The starting design is an antibody Fv modelled against a secreted protein, or possibly one domain of it.

Target sequence: MVTDQPVAVLPPAADGGRRVRIGGRYVGIAYGLLDVAAFVQEAGLQDWDEMDVVQSSLIDWQGGGPEAWGT

Starting design: VH: QVQLVQSGAEVRKPGASVTVSCKTSGYTFTNHEIVWVRQAPGQGLEWMGVIEAQIGVTYFAQKFKGRVTLTRDTSTSTVFMELSSLRSDDTAIYYCARLPAGLGLLSGGDVEAFWGQGTLVTVSS VL: DIVMTQSPLSLPVTPGEAASISCRSSQSVLSLLGVTFLDWYLQKPGQSPQLLIYLVSNRATGVPHRFSGSGSGTEFTLKISRVEAEDVGVYYCMQSLKSPTFGQGTKVEIK

Folding the sequences together gives this model.
Amino acid sequence: MVTDQPVAVLPPAADGGRRVRIGGRYVGIAYGLLDVAAFVQEAGLQDWDEMDVVQSSLIDWQGGGPEAWGT
Amino acid sequence: QVQLVQSGAEVRKPGASVTVSCKTSGYTFTNHEIVWVRQAPGQGLEWMGVIEAQIGVTYFAQKFKGRVTLTRDTSTSTVFMELSSLRSDDTAIYYCARLPAGLGLLSGGDVEAFWGQGTLVTVSS
Amino acid sequence: DIVMTQSPLSLPVTPGEAASISCRSSQSVLSLLGVTFLDWYLQKPGQSPQLLIYLVSNRATGVPHRFSGSGSGTEFTLKISRVEAEDVGVYYCMQSLKSPTFGQGTKVEIK
Repeated sequence: MVTDQPVAVLPPAADGGRRVRIGGRYVGIAYGLLDVAAFVQEAGLQDWDEMDVVQSSLIDWQGGGPEAWGT
Repeated sequence: QVQLVQSGAEVRKPGASVTVSCKTSGYTFTNHEIVWVRQAPGQGLEWMGVIEAQIGVTYFAQKFKGRVTLTRDTSTSTVFMELSSLRSDDTAIYYCARLPAGLGLLSGGDVEAFWGQGTLVTVSS
Repeated sequence: DIVMTQSPLSLPVTPGEAASISCRSSQSVLSLLGVTFLDWYLQKPGQSPQLLIYLVSNRATGVPHRFSGSGSGTEFTLKISRVEAEDVGVYYCMQSLKSPTFGQGTKVEIK
């Protein structure tokens, strides 16, 4: 079951990235907030920056908030 | 080249459990997800669930929640699907698949889907 | 769950003719981000399914240009401009906006 929010950012992985899903579709690995912004913009939202990623209610942060990256 | 090779056909009685394995090769296992889809004889495709290979995060269709378990072994690049409390209407071909990563808006030729050969599971009393 | 309804369920065609398959969703499969999560699969006789069209209208690698997808919201269409013998099989639409669900399938066969 995917989240009701359109974007899911999975828990930090040992490889330093966080897997990202949009809807029921896997989209790739983010290594920071700008990578998440890039995925969201590819999906159709425009002019997103790191603050939009941190503040948006569209993103379900799993196993760690927007500050939790890598090792 | 990407391959998904599934374990062989299984026969079970109602109430038992079954595990189907899906061994992958030809790509970085932990960068992708594996989806499970089944097809009863003469029927259509039914999406069951998915496992993200690095962390082991899973999602299931509501129909199967509580009966399906997905696990993986990163050292052998293998996913396992266990279906418990089997009923005769669980008789089906079970497929694993690696579906495209990304949204396809950056299509440059690397958007492909790869499917296992299917595993027949027969549940008969 | 989002219910996907295909029509027709059986589609006999003469080689060289066009074919059209409809898929309707019980609710919009357009995400809040603007991507429409609608894919098409083909299962040829005796084979595993294969991805044909993703995200409404994008052909998967190796898919001939005679296949095209269109639609929006809740109404989607797969067209085959000139059916060939190798196109026989069962075609499924699938939504992946939420927990993925397939349509019932449309069996295309040569008459």

All structures and outcomes here are model predictions, not laboratory measurements. Antibody residues are marked HC (heavy chain) or LC (light chain), unmarked residues belong to the target, and numbering runs sequentially along each chain.

The Fv sits across the target's strands and an adjacent helix. HC CDR-H1 and CDR-H2 cover R19, R21 and Y26, while CDR-H3 follows the Y26–V27 backbone and reaches helix residues E42 and A43. The LC meets P6, I22, G24, R25, A43 and L45. Each round is compared with the parent, the best design up to that point.

Round 1 introduces HC L103F + LC V29L, and the modelled interaction gets stronger. In CDR-H3, HC F103 keeps the leucine's contacts with V27, E42 and A43 and adds I22, while HC L106 gains a backbone hydrogen bond to E42. LC position 29 has no lasting target contact in either form. The ring plausibly fills the hydrophobic space between strands and helix better, although neither mutation is tested alone. Both pass into the new parent.

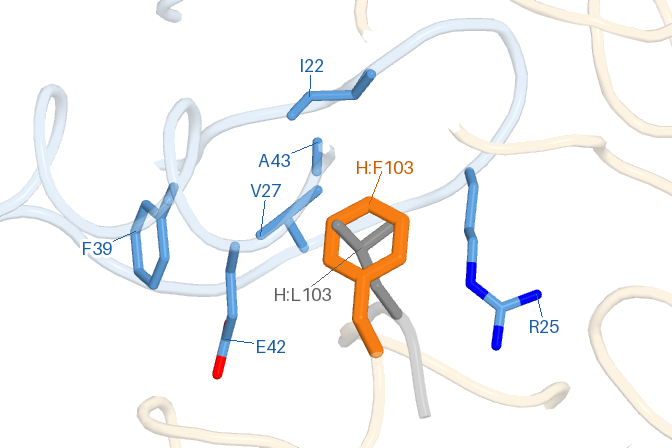
HC L103F near target I22, V27, E42 and A43, with the old side chain gray, the new one orange and target residues blue. These views use one predicted model apiece and draw its polar contacts as dashes; the text follows the consensus of the predictions, so the two can differ.

In round 2, HC S107N is predicted to diminish binding sharply. The parent's CDR-H3 serine lies against F39 and hydrogen-bonds to E42, including through its backbone. The variant cannot be placed reliably on the target, perhaps because the longer amide does not fit where a small hydroxyl does. Serine stays.

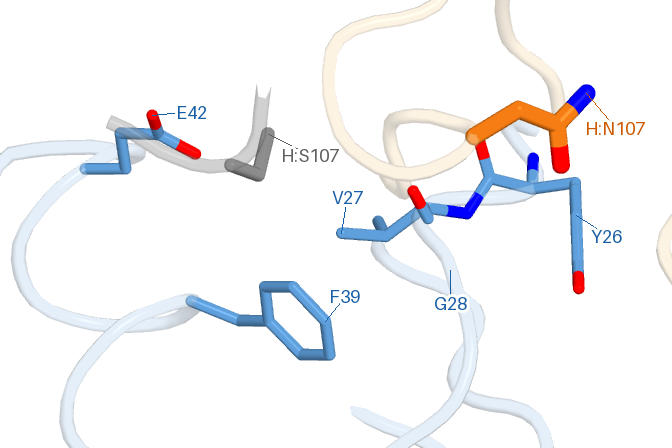
HC S107N laid onto the parent's pose, near target F39 and E42.

Round 3 tests HC E33Y, which is expected to reduce affinity greatly. HC E33, in CDR-H1, forms a salt bridge with R21 and rests against Y26. Tyrosine adds bulk and removes the charge, and no dependable pose emerges, so glutamate is retained.

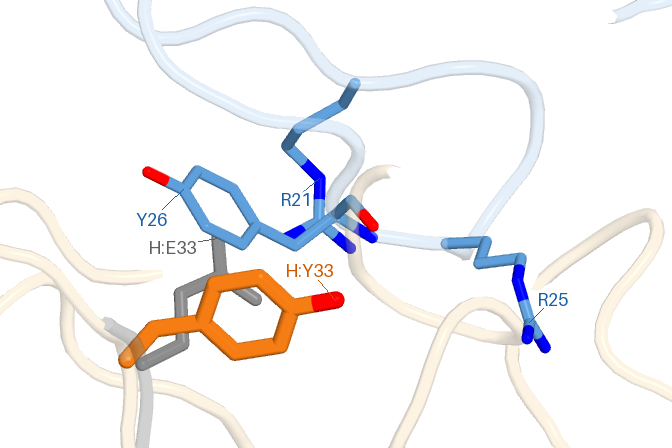
HC E33Y superimposed on the parent complex, with target R21, R25 and Y26.

With HC E33L in round 4, the modelled interaction becomes much weaker. Leucine is closer to glutamate in size but cannot pair with R21, and the binding mode is again uncertain. This points to the lost carboxylate more than to bulk, and the mutation is dropped.

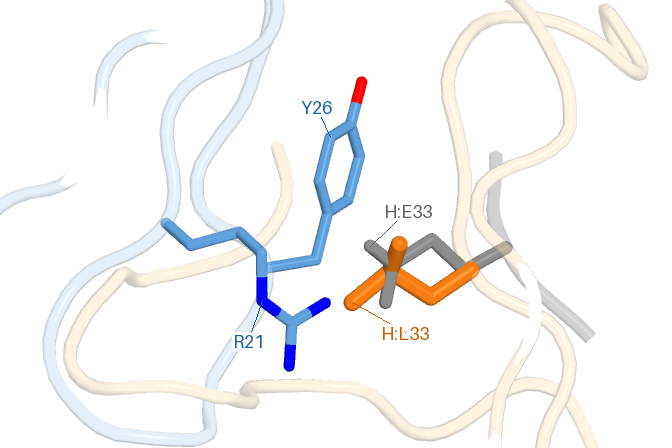
HC E33L laid onto the parent's pose, beside target R21 and Y26.

LC F37Y, in round 5, is expected to reduce affinity. The CDR-L1 phenylalanine touches both I22 and R25, whereas tyrosine keeps only I22, and LC L33 also loses contact with V7. The added hydroxyl may be hard to accommodate without displacing the ring. Phenylalanine remains.

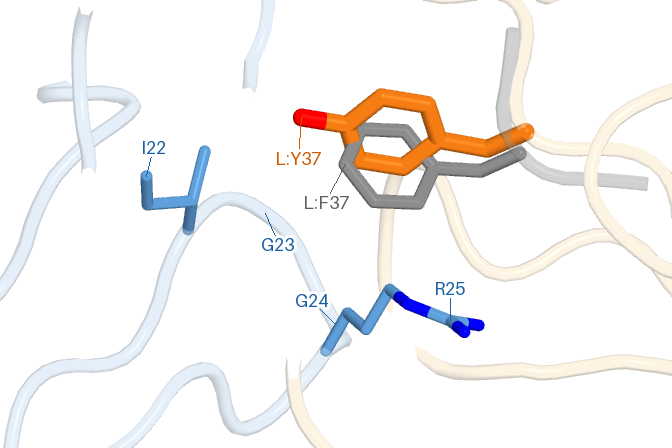
LC F37Y near target I22, G23, G24 and R25.

Round 6 combines HC S107T + LC L33P + LC L55T, and predicted binding falls steeply. In the parent, HC S107 bonds to E42, LC L55 touches R25, and LC L33 nestles among P6, V7, I22, V40, A43 and L45. The variant has no trustworthy pose. Proline could disrupt that hydrophobic cluster and reshape CDR-L1, but the other mutations may also contribute. None is kept.

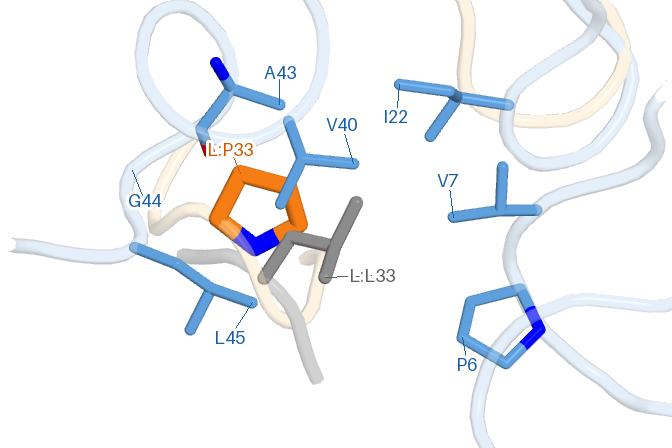
LC L33P overlaid on the parent complex, among target P6, V7, I22, V40, A43 and L45.

In round 7, HC E33K makes the modelled interaction far weaker. Lysine puts a positive charge where glutamate pairs with R21, probably turning attraction into repulsion. The model finds no convincing placement, and the parent stands.

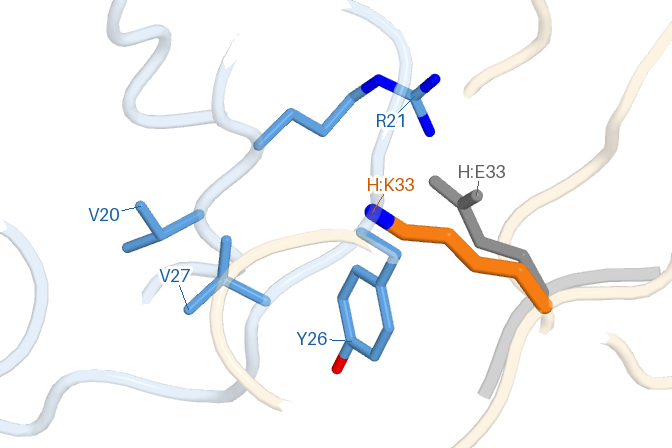
HC E33K laid onto the parent's pose, near target R21, Y26 and V27.

Round 8 makes LC D39E, for which a large loss of affinity is expected. LC D39 forms a salt bridge with R25. Glutamate preserves the charge, yet the pose becomes unreliable, suggesting that the site has no room for an extra methylene. Aspartate is retained.

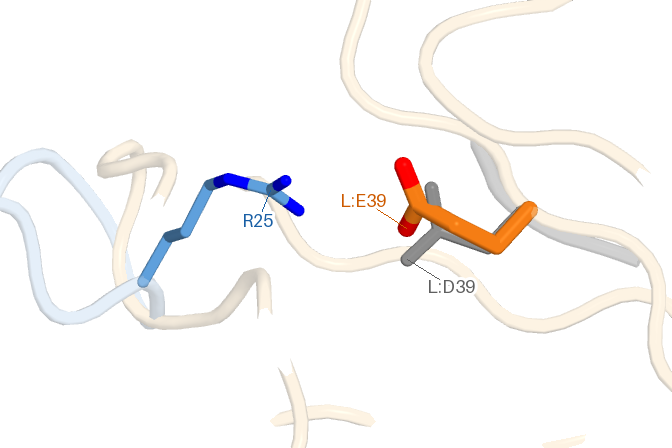
LC D39E superimposed on the parent complex, beside target R25.

HC L105H + LC L32F + LC L97Y, in round 9, leaves predicted binding about the same. LC F32 adds L58 to the existing P6 contact. However, HC H105 gives up the leucine's contact with E42, and LC Y97 only grazes G23 and G24, without the former backbone hydrogen bond to G24. The HC L106 bond to E42 and the LC L33 contact with V7 also disappear. Gains and losses may cancel, and the set is not adopted.

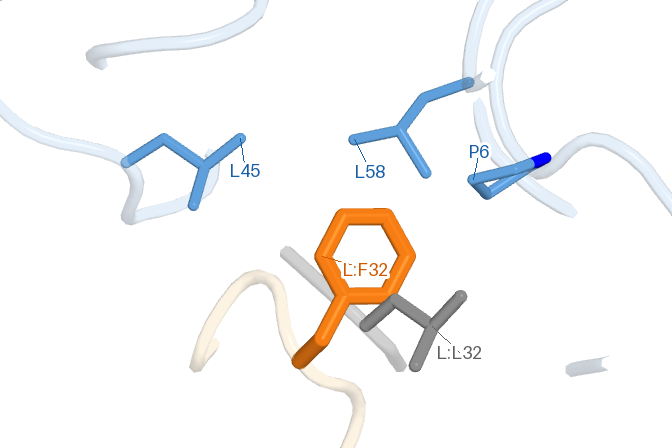
LC L32F near target P6, L45 and L58.

In round 10, HC V50I is predicted to diminish binding severely. The CDR-H2 valine only brushes R21, yet with isoleucine the complex cannot be modelled with confidence. So slight a contact does not explain the result, though crowding near R21 is possible. Valine stays.

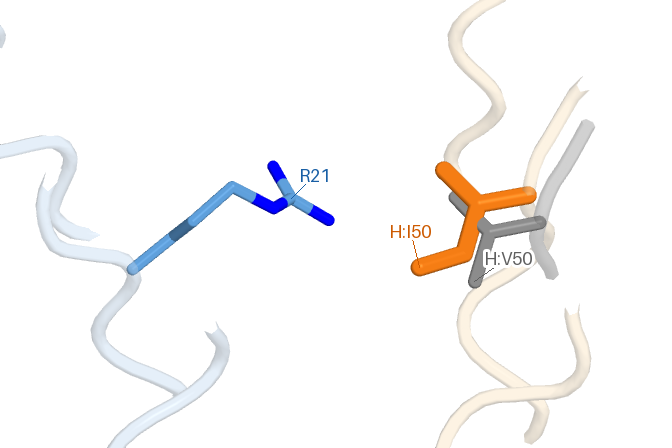
HC V50I beside target R21.

Round 11 tests HC Y59W, which is expected to enhance affinity. In the parent, this CDR-H2 tyrosine contacts only R21. Tryptophan keeps that contact and extends to M1 and L10, so its broader ring probably covers more hydrophobic surface. This variant becomes the parent.

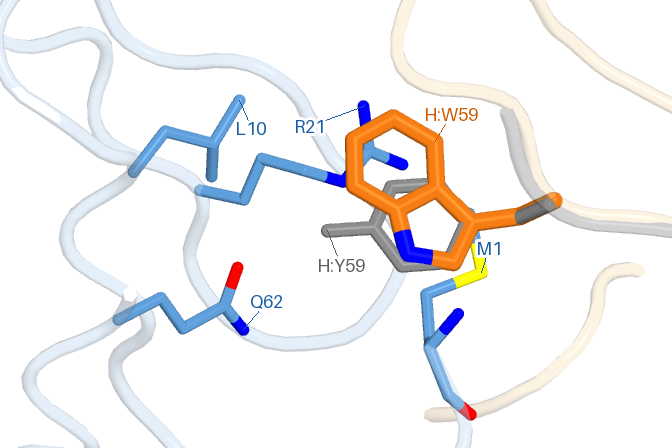
HC Y59W with target M1, L10, R21 and Q62.

With HC E33R in round 12, the modelled interaction weakens drastically. Arginine would face the like-charged R21, and no credible pose is found. Aromatic, aliphatic and basic replacements all remove the salt bridge, which is the likeliest common cause. Glutamate is kept.

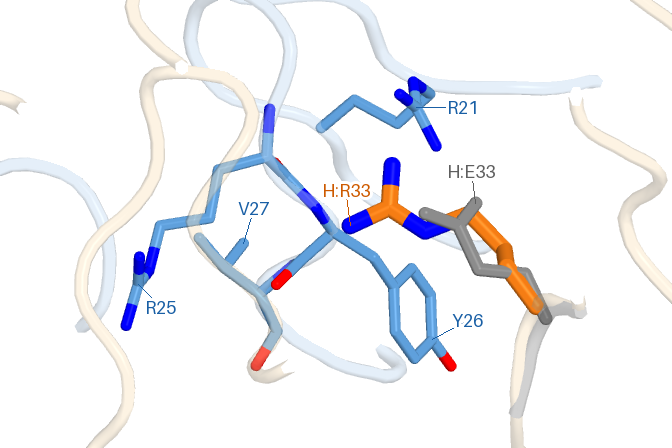
HC E33R laid onto the parent's pose, near target R21, R25 and Y26.

HC T30W, in round 13, is expected to reduce affinity substantially. The backbone hydrogen bond from this CDR-H1 position to R19 survives, but contacts shift elsewhere. HC Q54 gains a contact with A13 and a hydrogen bond to R19, and LC S96 settles against G24. Meanwhile, HC N31 loses I29, LC L32 loses P6, and LC L97 loses its backbone bond to G24. The bulky ring may nudge the whole Fv out of position, and it is not carried forward.

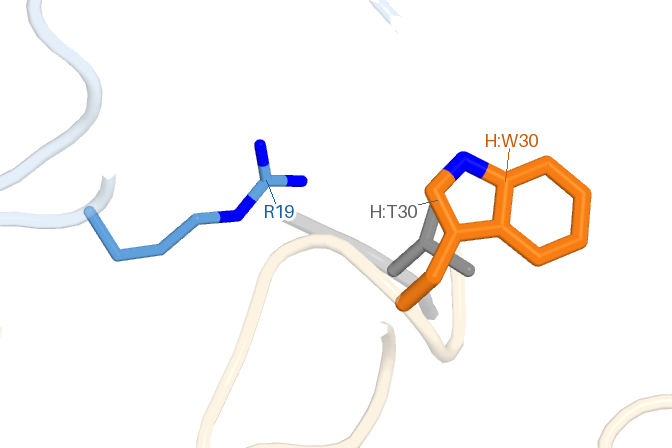
HC T30W beside target R19.

Round 14 pairs HC N31I + LC G34F and is predicted to diminish binding. HC I31 preserves the asparagine's backbone bond to Y26 and its contact with I29. LC F34 leans on L45, where glycine only skimmed A43. These contacts do not account for the decline, although replacing glycine could strain CDR-L1. Both mutations are discarded.

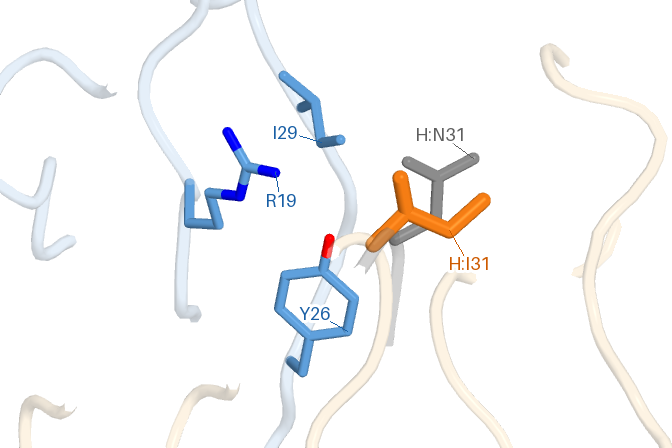
HC N31I near target R19, Y26 and I29.

In round 15, HC P100M is predicted to boost binding. Both proline and methionine make only glancing contact with R25 and Y26. Further along CDR-H3, HC F103 gains a backbone hydrogen bond to E42 and HC L106 reaches F39, while LC L55 loses R25. The benefit therefore seems indirect: removing proline's constraint may let the loop settle against the helix. Methionine joins the parent.

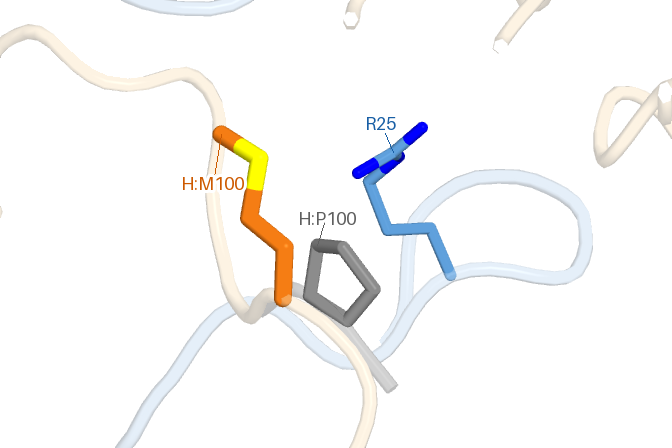
HC P100M beside target R25.

Round 16 brings HC W59Y + LC V35S + LC S96D, and the modelled interaction gets stronger. In CDR-L3, LC D96 keeps the backbone bond to G24 and replaces serine's hydrogen bond to R25 with a salt bridge and close packing. LC S35 keeps its backbone bond to A43 and trades valine's nonpolar contact for another hydrogen bond to that backbone. HC Y59 gives up M1 and L10, though HC V57 picks up L10, and LC L97 loses its bond to G24. Since tryptophan was favored earlier, the gain probably comes from the LC mutations, whose effects are not separated. All three are carried forward.

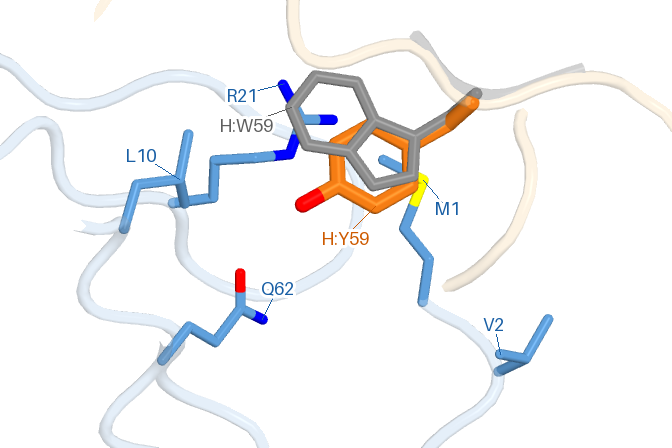
HC W59Y with target M1, V2, L10 and R21.

HC Y59I, in round 17, leaves expected affinity essentially unchanged. Isoleucine contacts R21 just as tyrosine does, suggesting that this contact needs no aromatic ring. The parent keeps tyrosine.

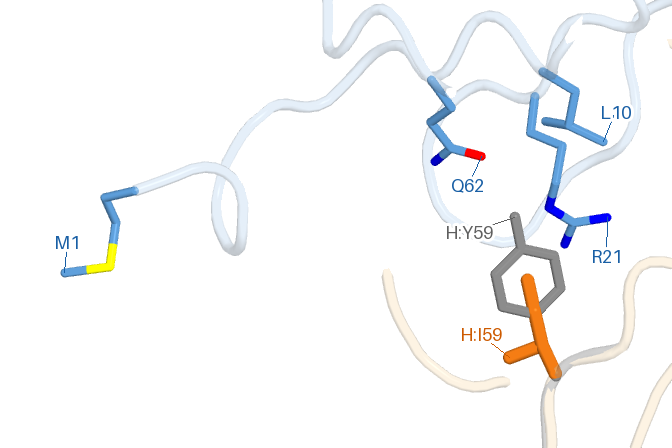
HC Y59I near target M1, L10 and R21.

With HC G102S + HC L106F + LC S35A in round 18, the modelled interaction gets weaker. HC G102 makes backbone hydrogen bonds to R25 and Y26, whereas serine only brushes Y26 and V27. HC F106 still touches E42 but loses F39 and the backbone bond to E42, a bond that HC F103 also loses. LC A35 exchanges serine's extra hydrogen bond for nonpolar contact with A43, and HC M100 moves against R25. Poorer seating of CDR-H3 is a plausible cause, but no single mutation can be blamed, and none is kept.

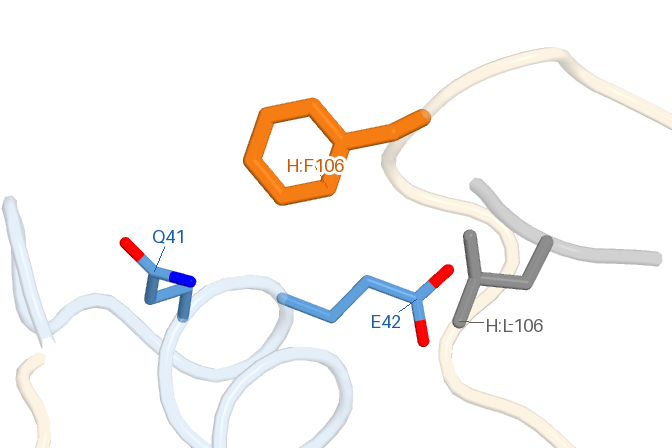
HC L106F near target Q41 and E42, with the parent laid onto the variant's pose.

The best design is the round 16 variant, carrying HC P100M + HC L103F + LC V29L + LC V35S + LC S96D. Its interface is modelled with confidence, and it is predicted to bind far more strongly than the starting design.

Final design: VH: QVQLVQSGAEVRKPGASVTVSCKTSGYTFTNHEIVWVRQAPGQGLEWMGVIEAQIGVTYFAQKFKGRVTLTRDTSTSTVFMELSSLRSDDTAIYYCARLMAGFGLLSGGDVEAFWGQGTLVTVSS VL: DIVMTQSPLSLPVTPGEAASISCRSSQSLLSLLGSTFLDWYLQKPGQSPQLLIYLVSNRATGVPHRFSGSGSGTEFTLKISRVEAEDVGVYYCMQDLKSPTFGQGTKVEIK

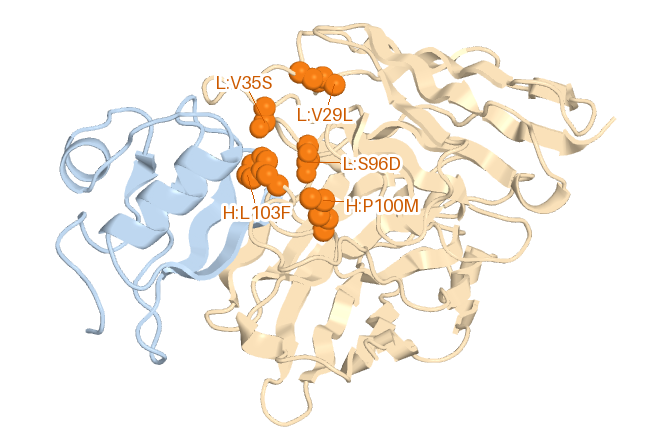
The final complex, with the target pale blue, the binder pale orange and side chains that differ from the start as orange spheres.

Against this target, the predictions favor acidic partners for its arginines: HC E33 for R21, HC E52 for R19, and the short aspartates LC D39 and LC D96 for R25. They favor hydrophobic side chains between strands and helix, with HC F103, LC L33 and LC F37 converging on I22. CDR-H3 does best with methionine at HC 100, glycine retained at HC 102 against the strand, serine at HC 107, and its backbone bonded to E42. A small hydroxyl at LC 35 appears to suit the A43 backbone, while HC 59 accepts varied hydrophobic side chains.

The predictions disfavor removing or reversing the charge at HC 33, adding a hydroxyl to LC F37, and enlarging HC T30, HC V50, HC S107 or LC D39. At the last three, even a modest increase in size carries a large predicted cost in binding.